# A minibinder against a bacterial host attachment protein

The binder covered a mixed surface of helices and loops on a bacterial host attachment protein. The helices presented aliphatic and tyrosine side chains among charged ones, while a neighboring polar stretch offered an aspartate, a histidine and an arginine.

Target sequence: MSSKVGLWIDHRQAFIVYLSRDDVTTKTIPSNMEKHVRASGGSRSSTIYGPQDIVAEDRIYRKYKHHLDQYYEEVARALRGVNLILIMGPGEAKGELKKHLMKPGHAPKAAIMIETTDKMTEPQIIAKVKQHYSD

Starting binder, 90 residues: MSLRERLRARGIHVITEGFESENPEERRLAEALAEYAVEKALALLPPDEPLIVFIYRDGDDVDVDIISESGVDFSALLEEVEAFFRRLKQ

The two are predicted to dock like this:
């Protein structure tokens, strides 16, 4: 259960690399952020009589934040029991995931390293993770 | 007040990834692209329509998506924004 893990994450997907003694396995977790926000029921049934813009703003942004939280929860479940985690990514998702992981019931005791990286191919991510944990 | 803060006050949310925040040129590129995308999207929307603009840096290119409650199809606009980014870098 003391697996070494590295992942590349942005707001669109997480690509997770699990290292064990003789094996490398991977998992991709898509966020589907645009799909979920877009599917939020595009009717504006209350626009004629609604508040000027506050309710609509709250609704679309709240859905985005809610779905983002669900995405990080799914990633956190994939990392349960892992003691060493490298989080890579180009933007805010890596720090947001780290914060999520520190919550009770996830990975609050894991040793987490963060590195800013541009987008990489899956083989490049695997190589980077292996290099990070190399002897 | 930053561009992002001014837009957010109007219900316009811009999400960018892949631009180096410490690099002034990267910030300028991200802001110019966001302004262009928002301006073009607003021209296609009713007044006061909230929207989210997603801009993902991908090497020398960007991937852009724009979502509003009205469900307008932004496909042609997304291509314009991506082409604008390539011109902006020249």
């Amino acid at each position: 259960m003391s697996s070494k893990v590295g992942l590349w994450i942005d707001h669109r997907q997480a690509f997770i690399v699990y290292l064990s003694r003789d094996d490398v396995t991977t998992k991709t977790i898509p966020s589907n952020m645009e799909k979920h926000v877009r599917a939020s029921g595009g009717s504006r049934s209350s626009t004629i009589y609604g508040p000027q813009d506050i309710v609509a703003e709250d609704r679309i942004y709240r859905k985005y934040k809610h779905h983002l939280d669900q995405y990080y929860e799914e990633v956190a479940r994939a990392l349960r029991g892992v003691n060493l985690i490298l989080i890579m990514g180009p933007g805010e998702a890596k720090g947001e995931l780290k914060k999520h992981l520190m919550k009770p019931g996830h990975a609050p005791k894991a040793a987490i390293m963060i590195e800013t990286t541009d987008k990489m191919t899956e083989p490049q991510i695997i190589a980077k993770v292996k290099q990070h944990y190399s002897d | 007040m930053s561009l992002r803060e001014r837009l957010r006050a109007r219900g316009i949310h811009v999400i960018t990834e892949g631009f180096e925040s410490e690099n002034p040129e990267e910030r300028r590129l991200a802001e110019a692209l966001a302004e262009y995308a928002v301006e073009k999207a607003l021209a296609l929307l009713p007044p006061d329509e909230p929207l989210i603009v997603f801009i993902y840096r991908d090497g020398d290119d960007v991937d852009v998506d724009i979502i509003s409650e009205s469900g307008v199809d932004f496909s042609a606009l997304l291509e314009e924004v991506e082409a604008f980014f390539r011109r902006l870098k020249q």

The starting design met this surface mainly through three strands. Binder I15, I52, F54 and I67 lay against the helical patch around target M33, V37, I60 and Y64, while binder D63, D65 and E69 paired with target R12, R38 and R59. All structures described here were computed models, and the binding outcomes were predicted from them rather than measured. Each round mutated the working design, meaning the best design up to that point.

## Round 1: E17D

The E17D variant was predicted to outperform the starting design. On the first strand, aspartate kept the glutamate's hydrogen bonds to target H11 and remained near the like-charged target D10. Elsewhere, binder E20 gained contact with target D118. The shorter side chain may have let the binder settle closer. The mutation was carried forward.

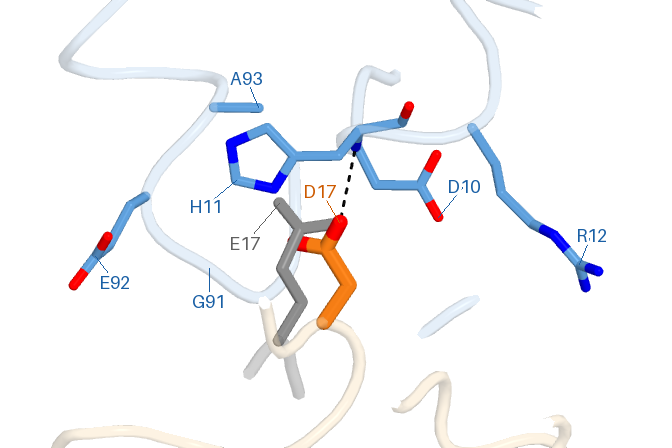
E17D, with the old side chain in gray, the new in orange, and target residues including D10, H11 and R12 in blue. Throughout, dashed lines are the polar contacts of just the one model drawn; the text follows the consensus of the predictions, so the two can differ.

## Round 2: I15D and E20N

The I15D/E20N variant was a better predicted binder than the working design. Where isoleucine had only rested against target H11 and Y64, aspartate hydrogen-bonded to both. In the following loop, asparagine replaced a like-charge encounter with target D118 by a hydrogen bond, and binder S21 bonded to the backbone of target P90. These gains apparently outweighed two lost hydrogen bonds, from binder D17 and Y56. Both mutations were kept, their separate contributions unknown.

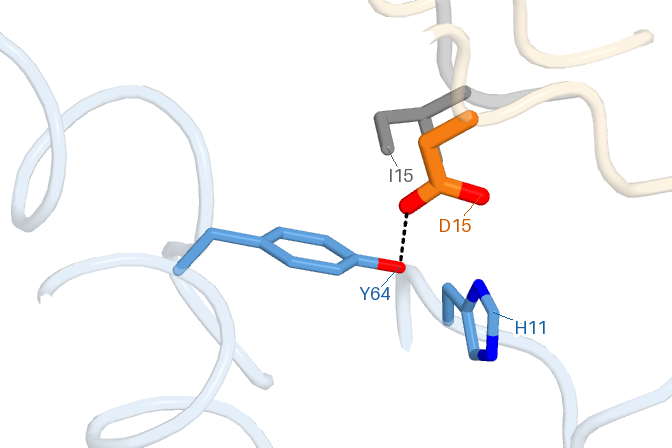
I15D beside target H11 and Y64.

## Round 3: D15M and D65K

With D15M and D65K, predicted binding fell steeply, and no reliable complex emerged. Methionine could not reproduce the aspartate's hydrogen bonds to target H11 and Y64, and lysine put a positive charge where binder D65 had paired with target R38. Either could have been responsible.

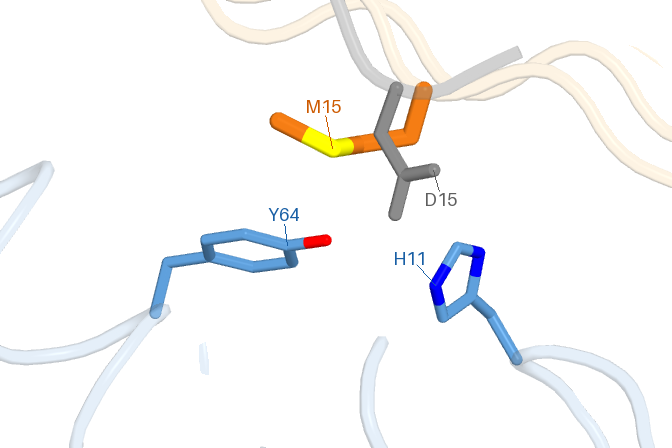
D15M with target H11 and Y64.

## Round 4: E22R and E69P

Modeling indicated that E22R with E69P greatly weakened the interface, leaving the binder's placement uncertain. Binder E22 had hydrogen-bonded to target T116, and binder E69 to the backbone of target I60. Charge reversal in one loop and a rigid proline in another may have disrupted these attachments.

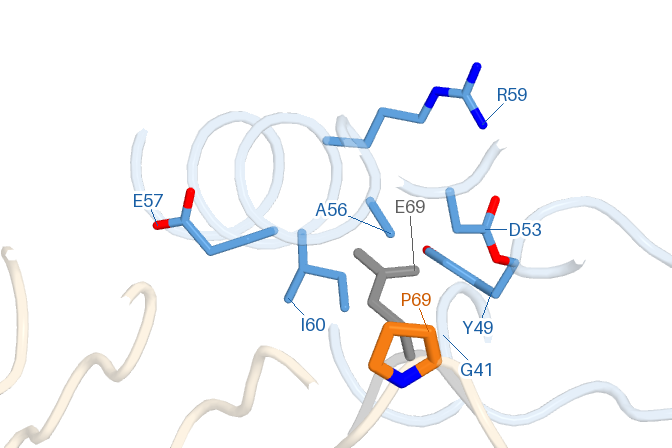
E69P near target E57, R59 and I60.

## Round 5: H13N and V72S

The H13N/V72S variant was expected to perform worse than the working design. Histidine had touched target Y61 and Y64, whereas the smaller asparagine reached only Y61. Binder position 72 had no lasting target contact in either form, so any effect there was presumably indirect.

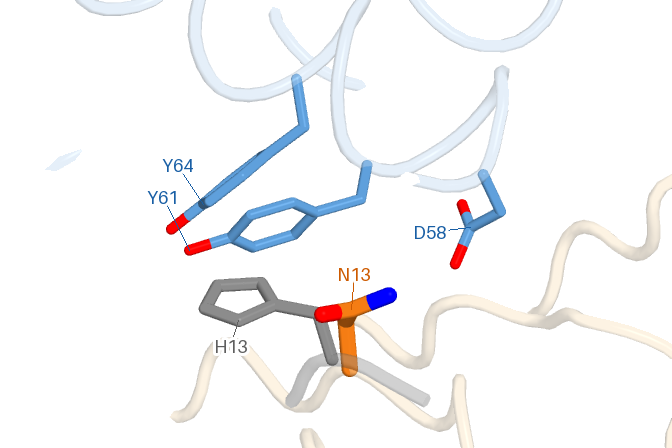
H13N with target D58, Y61 and Y64.

## Round 6: I52M

In the I52M variant, predicted recognition was essentially unchanged. Methionine lay against target I60 and Y64 as isoleucine had, suggesting that this second-strand site accepted either hydrophobic shape. Binder H13 and P50 gained contacts with target D58, while H13 lost target Y64. The mutation was not adopted.

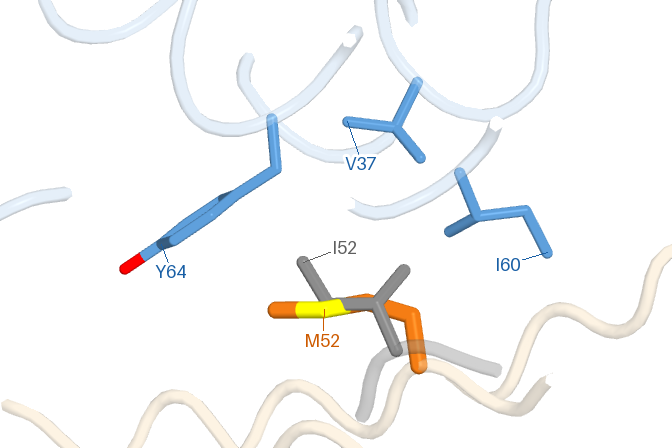
I52M among target V37, I60 and Y64.

## Round 7: D17E and N20D

The pair D17E and N20D was predicted to underperform the working design by a wide margin. Glutamate regained a hydrogen bond to target H11, but aspartate at binder position 20 lost hold of target D118. Binder S21 and E22 also lost their hydrogen bonds to target P90 and T116. Repulsion between the aspartates plausibly displaced the loop, although D17E also reversed an earlier gain.

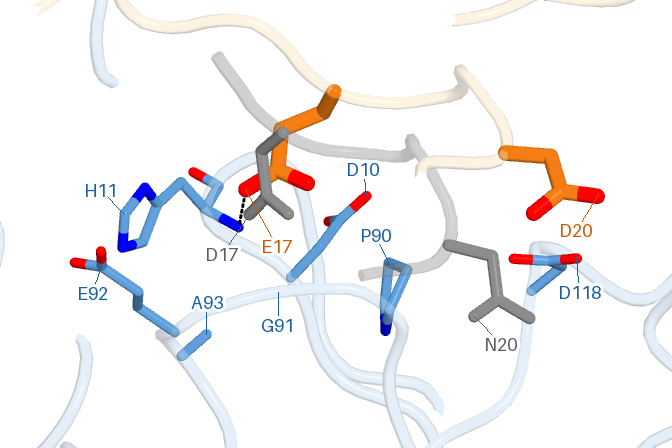
D17E and N20D with target D10, H11, P90 and D118.

## Round 8: H13K and Y56E

The H13K/Y56E variant was a far poorer predicted binder and could not be placed with confidence. Binder H13 had contacted two target tyrosines, and binder Y56 had lain against target H11, R12 and E34. Both rings gave way to charged chains, and the new glutamate may have been repelled by target E34.

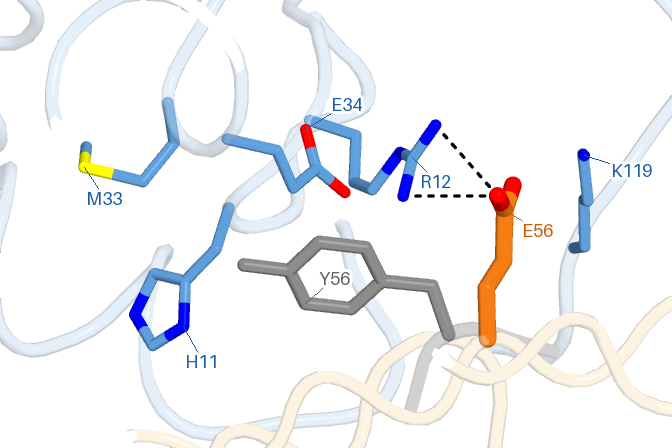
Y56E near target H11, R12 and E34.

## Round 9: N20E and Y56F

When N20E and Y56F were introduced, computed binding dropped sharply, with no dependable structure to inspect. Glutamate returned a negative charge to the position facing target D118, and phenylalanine removed the hydroxyl from the ring beside target E34. This round alone could not separate the two effects.

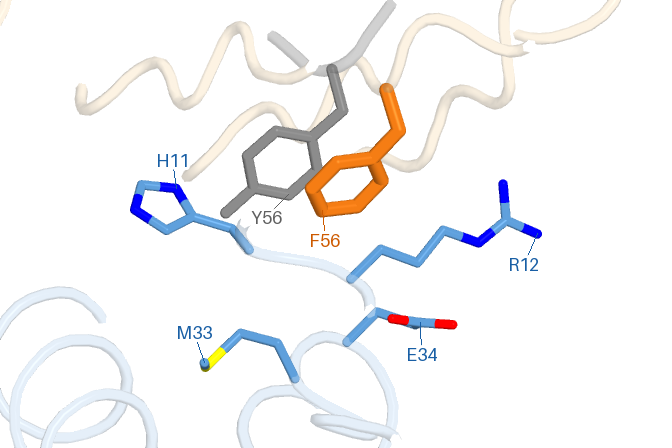
Y56F with target H11, R12, M33 and E34.

## Round 10: D17E and P50I

In the model, D17E with P50I weakened the interface severely. Glutamate added a hydrogen bond to target H11 while staying near target D10, isoleucine touched target E57 as proline had, and binder Y56 lost contact with target H11. These small shifts did not explain so large a decline.

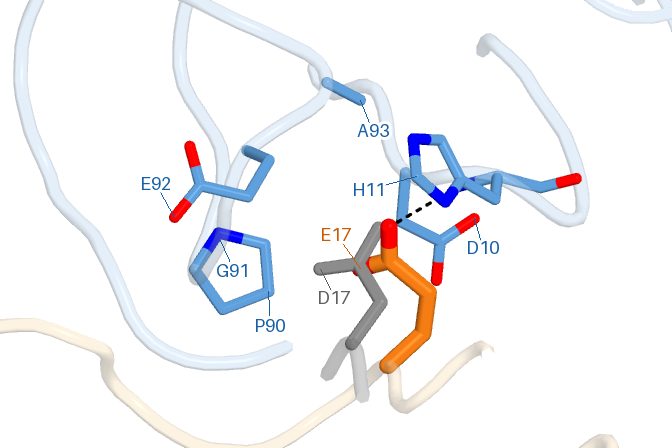
D17E near target D10, H11 and P90 through A93.

## Round 11: G11H and L51V

The G11H/L51V variant was predicted to perform better than the working design. The new loop histidine only grazed target D58, where glycine had made no steady contact, and valine gave up the leucine's marginal contact with target I60. Binder H13 also lost target Y64. The contacts offered no clear reason for the gain. Both mutations entered the working design.

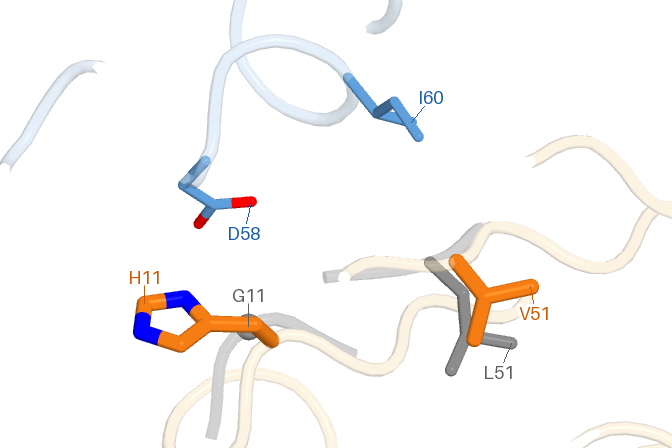
G11H and L51V with target D58 and I60.

## Round 12: D17E and I67Y

In the D17E/I67Y variant, predicted recognition was much poorer, and the binding geometry was unresolved. On the third strand, binder I67 had fitted against target E34, V37 and R38, where tyrosine may have been too bulky. Glutamate at binder position 17 was already disfavored, however, so the tyrosine's own effect remained unknown.

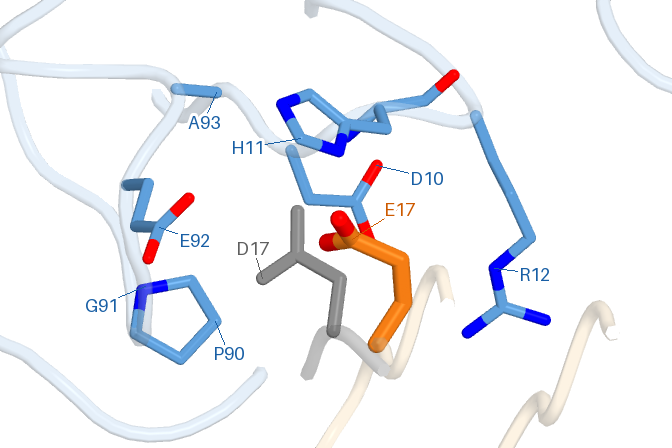
D17E with target D10, H11, R12 and P90 through A93.

## Round 13: F54P and Y56I

The combination of F54P and Y56I fell far short of the working design in predicted binding. Binder F54 had spanned target M33, E34, V37 and Y64, and proline held none of them. Isoleucine kept only target R12 of the tyrosine's three partners. New contacts between binder D17 and target G91 evidently did not compensate, and proline may also have distorted the second strand.

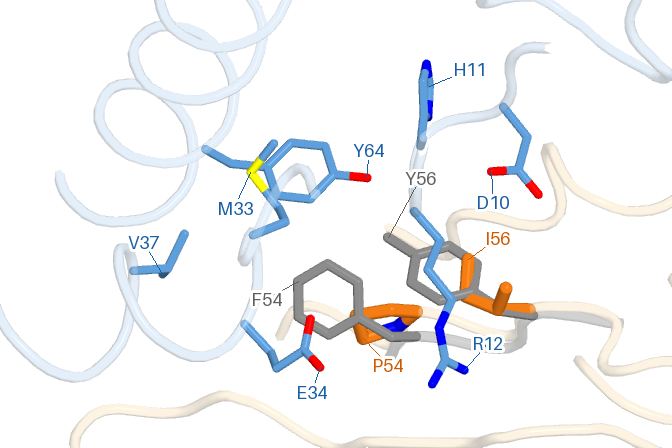
F54P and Y56I with target R12, M33, E34, V37 and Y64.

## Round 14: Y56F

The Y56F variant was predicted to bind about as well as the working design. Phenylalanine lost target H11 but still lay against target R12 and E34, so the hydroxyl appeared dispensable. This pointed to N20E as the likelier cause of the decline in round 9. The working design retained tyrosine.

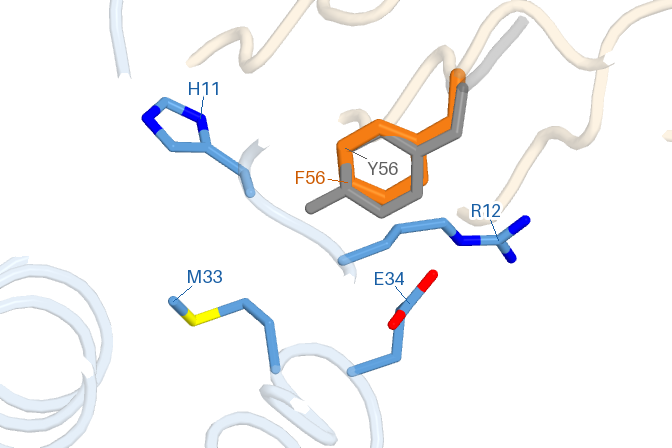
Y56F beside target H11, R12, M33 and E34.

## Round 15: H11E and F19P

With H11E and F19P in the binder, expected binding went far down, and no trustworthy arrangement was found. Binder H11 had only brushed target D58, as had binder F19 target P90 and G91. Glutamate may have repelled the target aspartate, or proline may have bent the loop carrying binder N20 through E22.

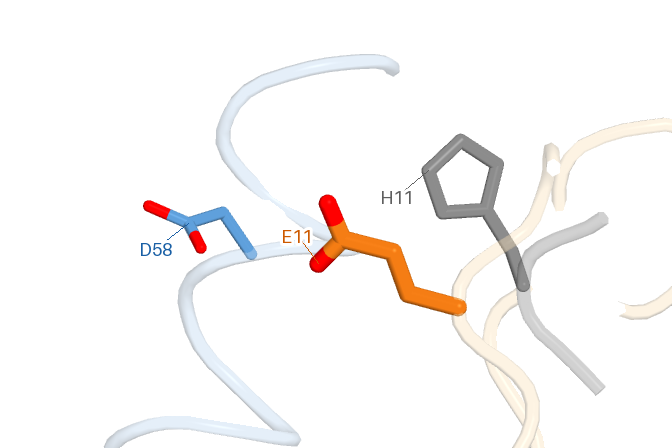
Binder mutation H11E beside target D58.

## Round 16: S68R

Modeling indicated that S68R greatly weakened the interface. Serine and arginine both made only glancing contact with target I60, and binder H13 regained target Y64, so the contacts left the result unexplained. A large positive side chain might have been poorly accommodated next to binder E69, the partner of target R59.

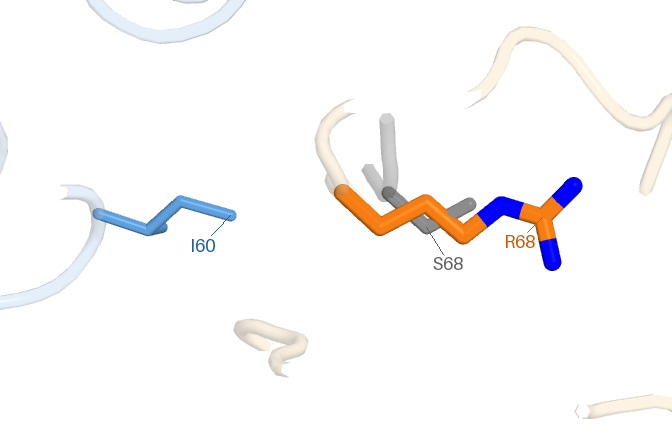
S68R beside target I60.

## Round 17: R4E and D63S

The R4E/D63S variant was predicted to perform on par with the working design. Two salt bridges disappeared, from binder R4 in the first helix to target E92 and from binder D63 to target R12, while binder H13 gained contact with target D58. The bridges perhaps contributed little, as is common where water competes for charges. Neither mutation was kept.

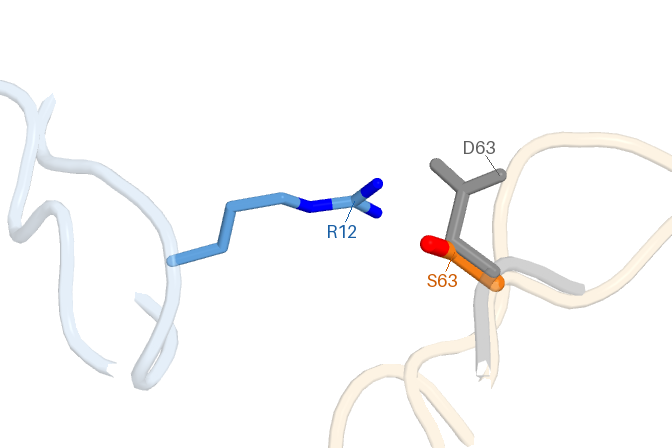
D63S beside target R12.

## Round 18: F19L and N20V

In the F19L/N20V variant, computed recognition was far poorer, and the model gave no credible placement. Valine could not supply the asparagine's side-chain hydrogen bond to target D118. Binder F19 had scarcely met the target, but its replacement might have altered the loop's support.

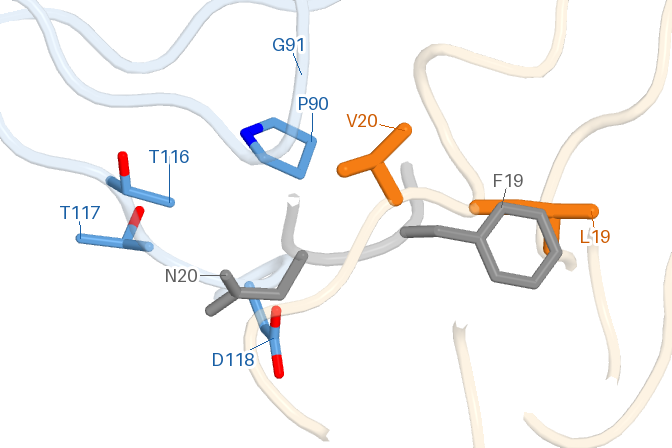
F19L and N20V with target P90, G91 and T116 through D118.

## The final design: G11H, I15D, E17D, E20N and L51V

The best design emerged from round 11 and combined the mutations of rounds 1, 2 and 11. It was predicted to bind far better than the start, with a confidently modeled interface.

Final sequence: MSLRERLRARHIHVDTDGFNSENPEERRLAEALAEYAVEKALALLPPDEPVIVFIYRDGDDVDVDIISESGVDFSALLEEVEAFFRRLKQ

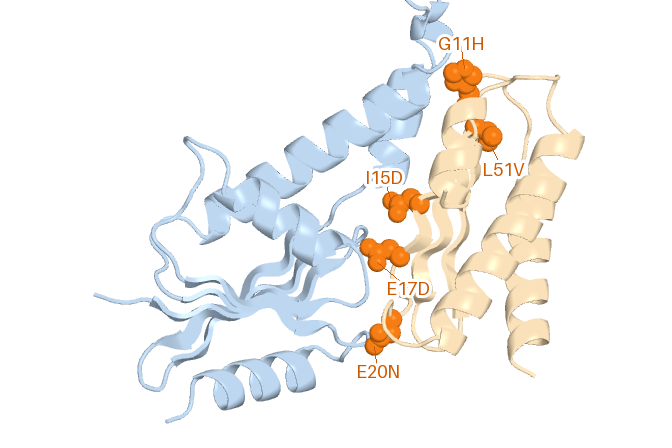
The final complex, with the target in pale blue, the binder in pale orange and the mutated side chains as orange spheres.

## What this target wanted from a binder

The predictions favored a hydrophobic center bordered by short polar side chains. Binder I52, F54 and I67 covered the helical patch of target M33, V37, I60 and Y64, with methionine tolerated at position 52. Either tyrosine or phenylalanine served at binder position 56, against target R12 and E34.

Along the polar border, the favored binder had aspartate at 15 to bridge target H11 and Y64, aspartate rather than glutamate at 17, and neutral asparagine at 20 facing target D118. Binder S21 and E22 extended the hydrogen bonding to target P90 and T116. Acidic binder residues 65 and 69 paired with target R38 and R59, though neither was tested alone, whereas the salt bridges from positions 4 and 63 appeared expendable.

The predictions argued against arginine at binder position 68. Less certainly, because the mutations came in pairs, they disfavored an acid or valine at 20, charge reversal at 22 or 65, loss of the ring at 13 or 56, and proline at 19, 54 or 69.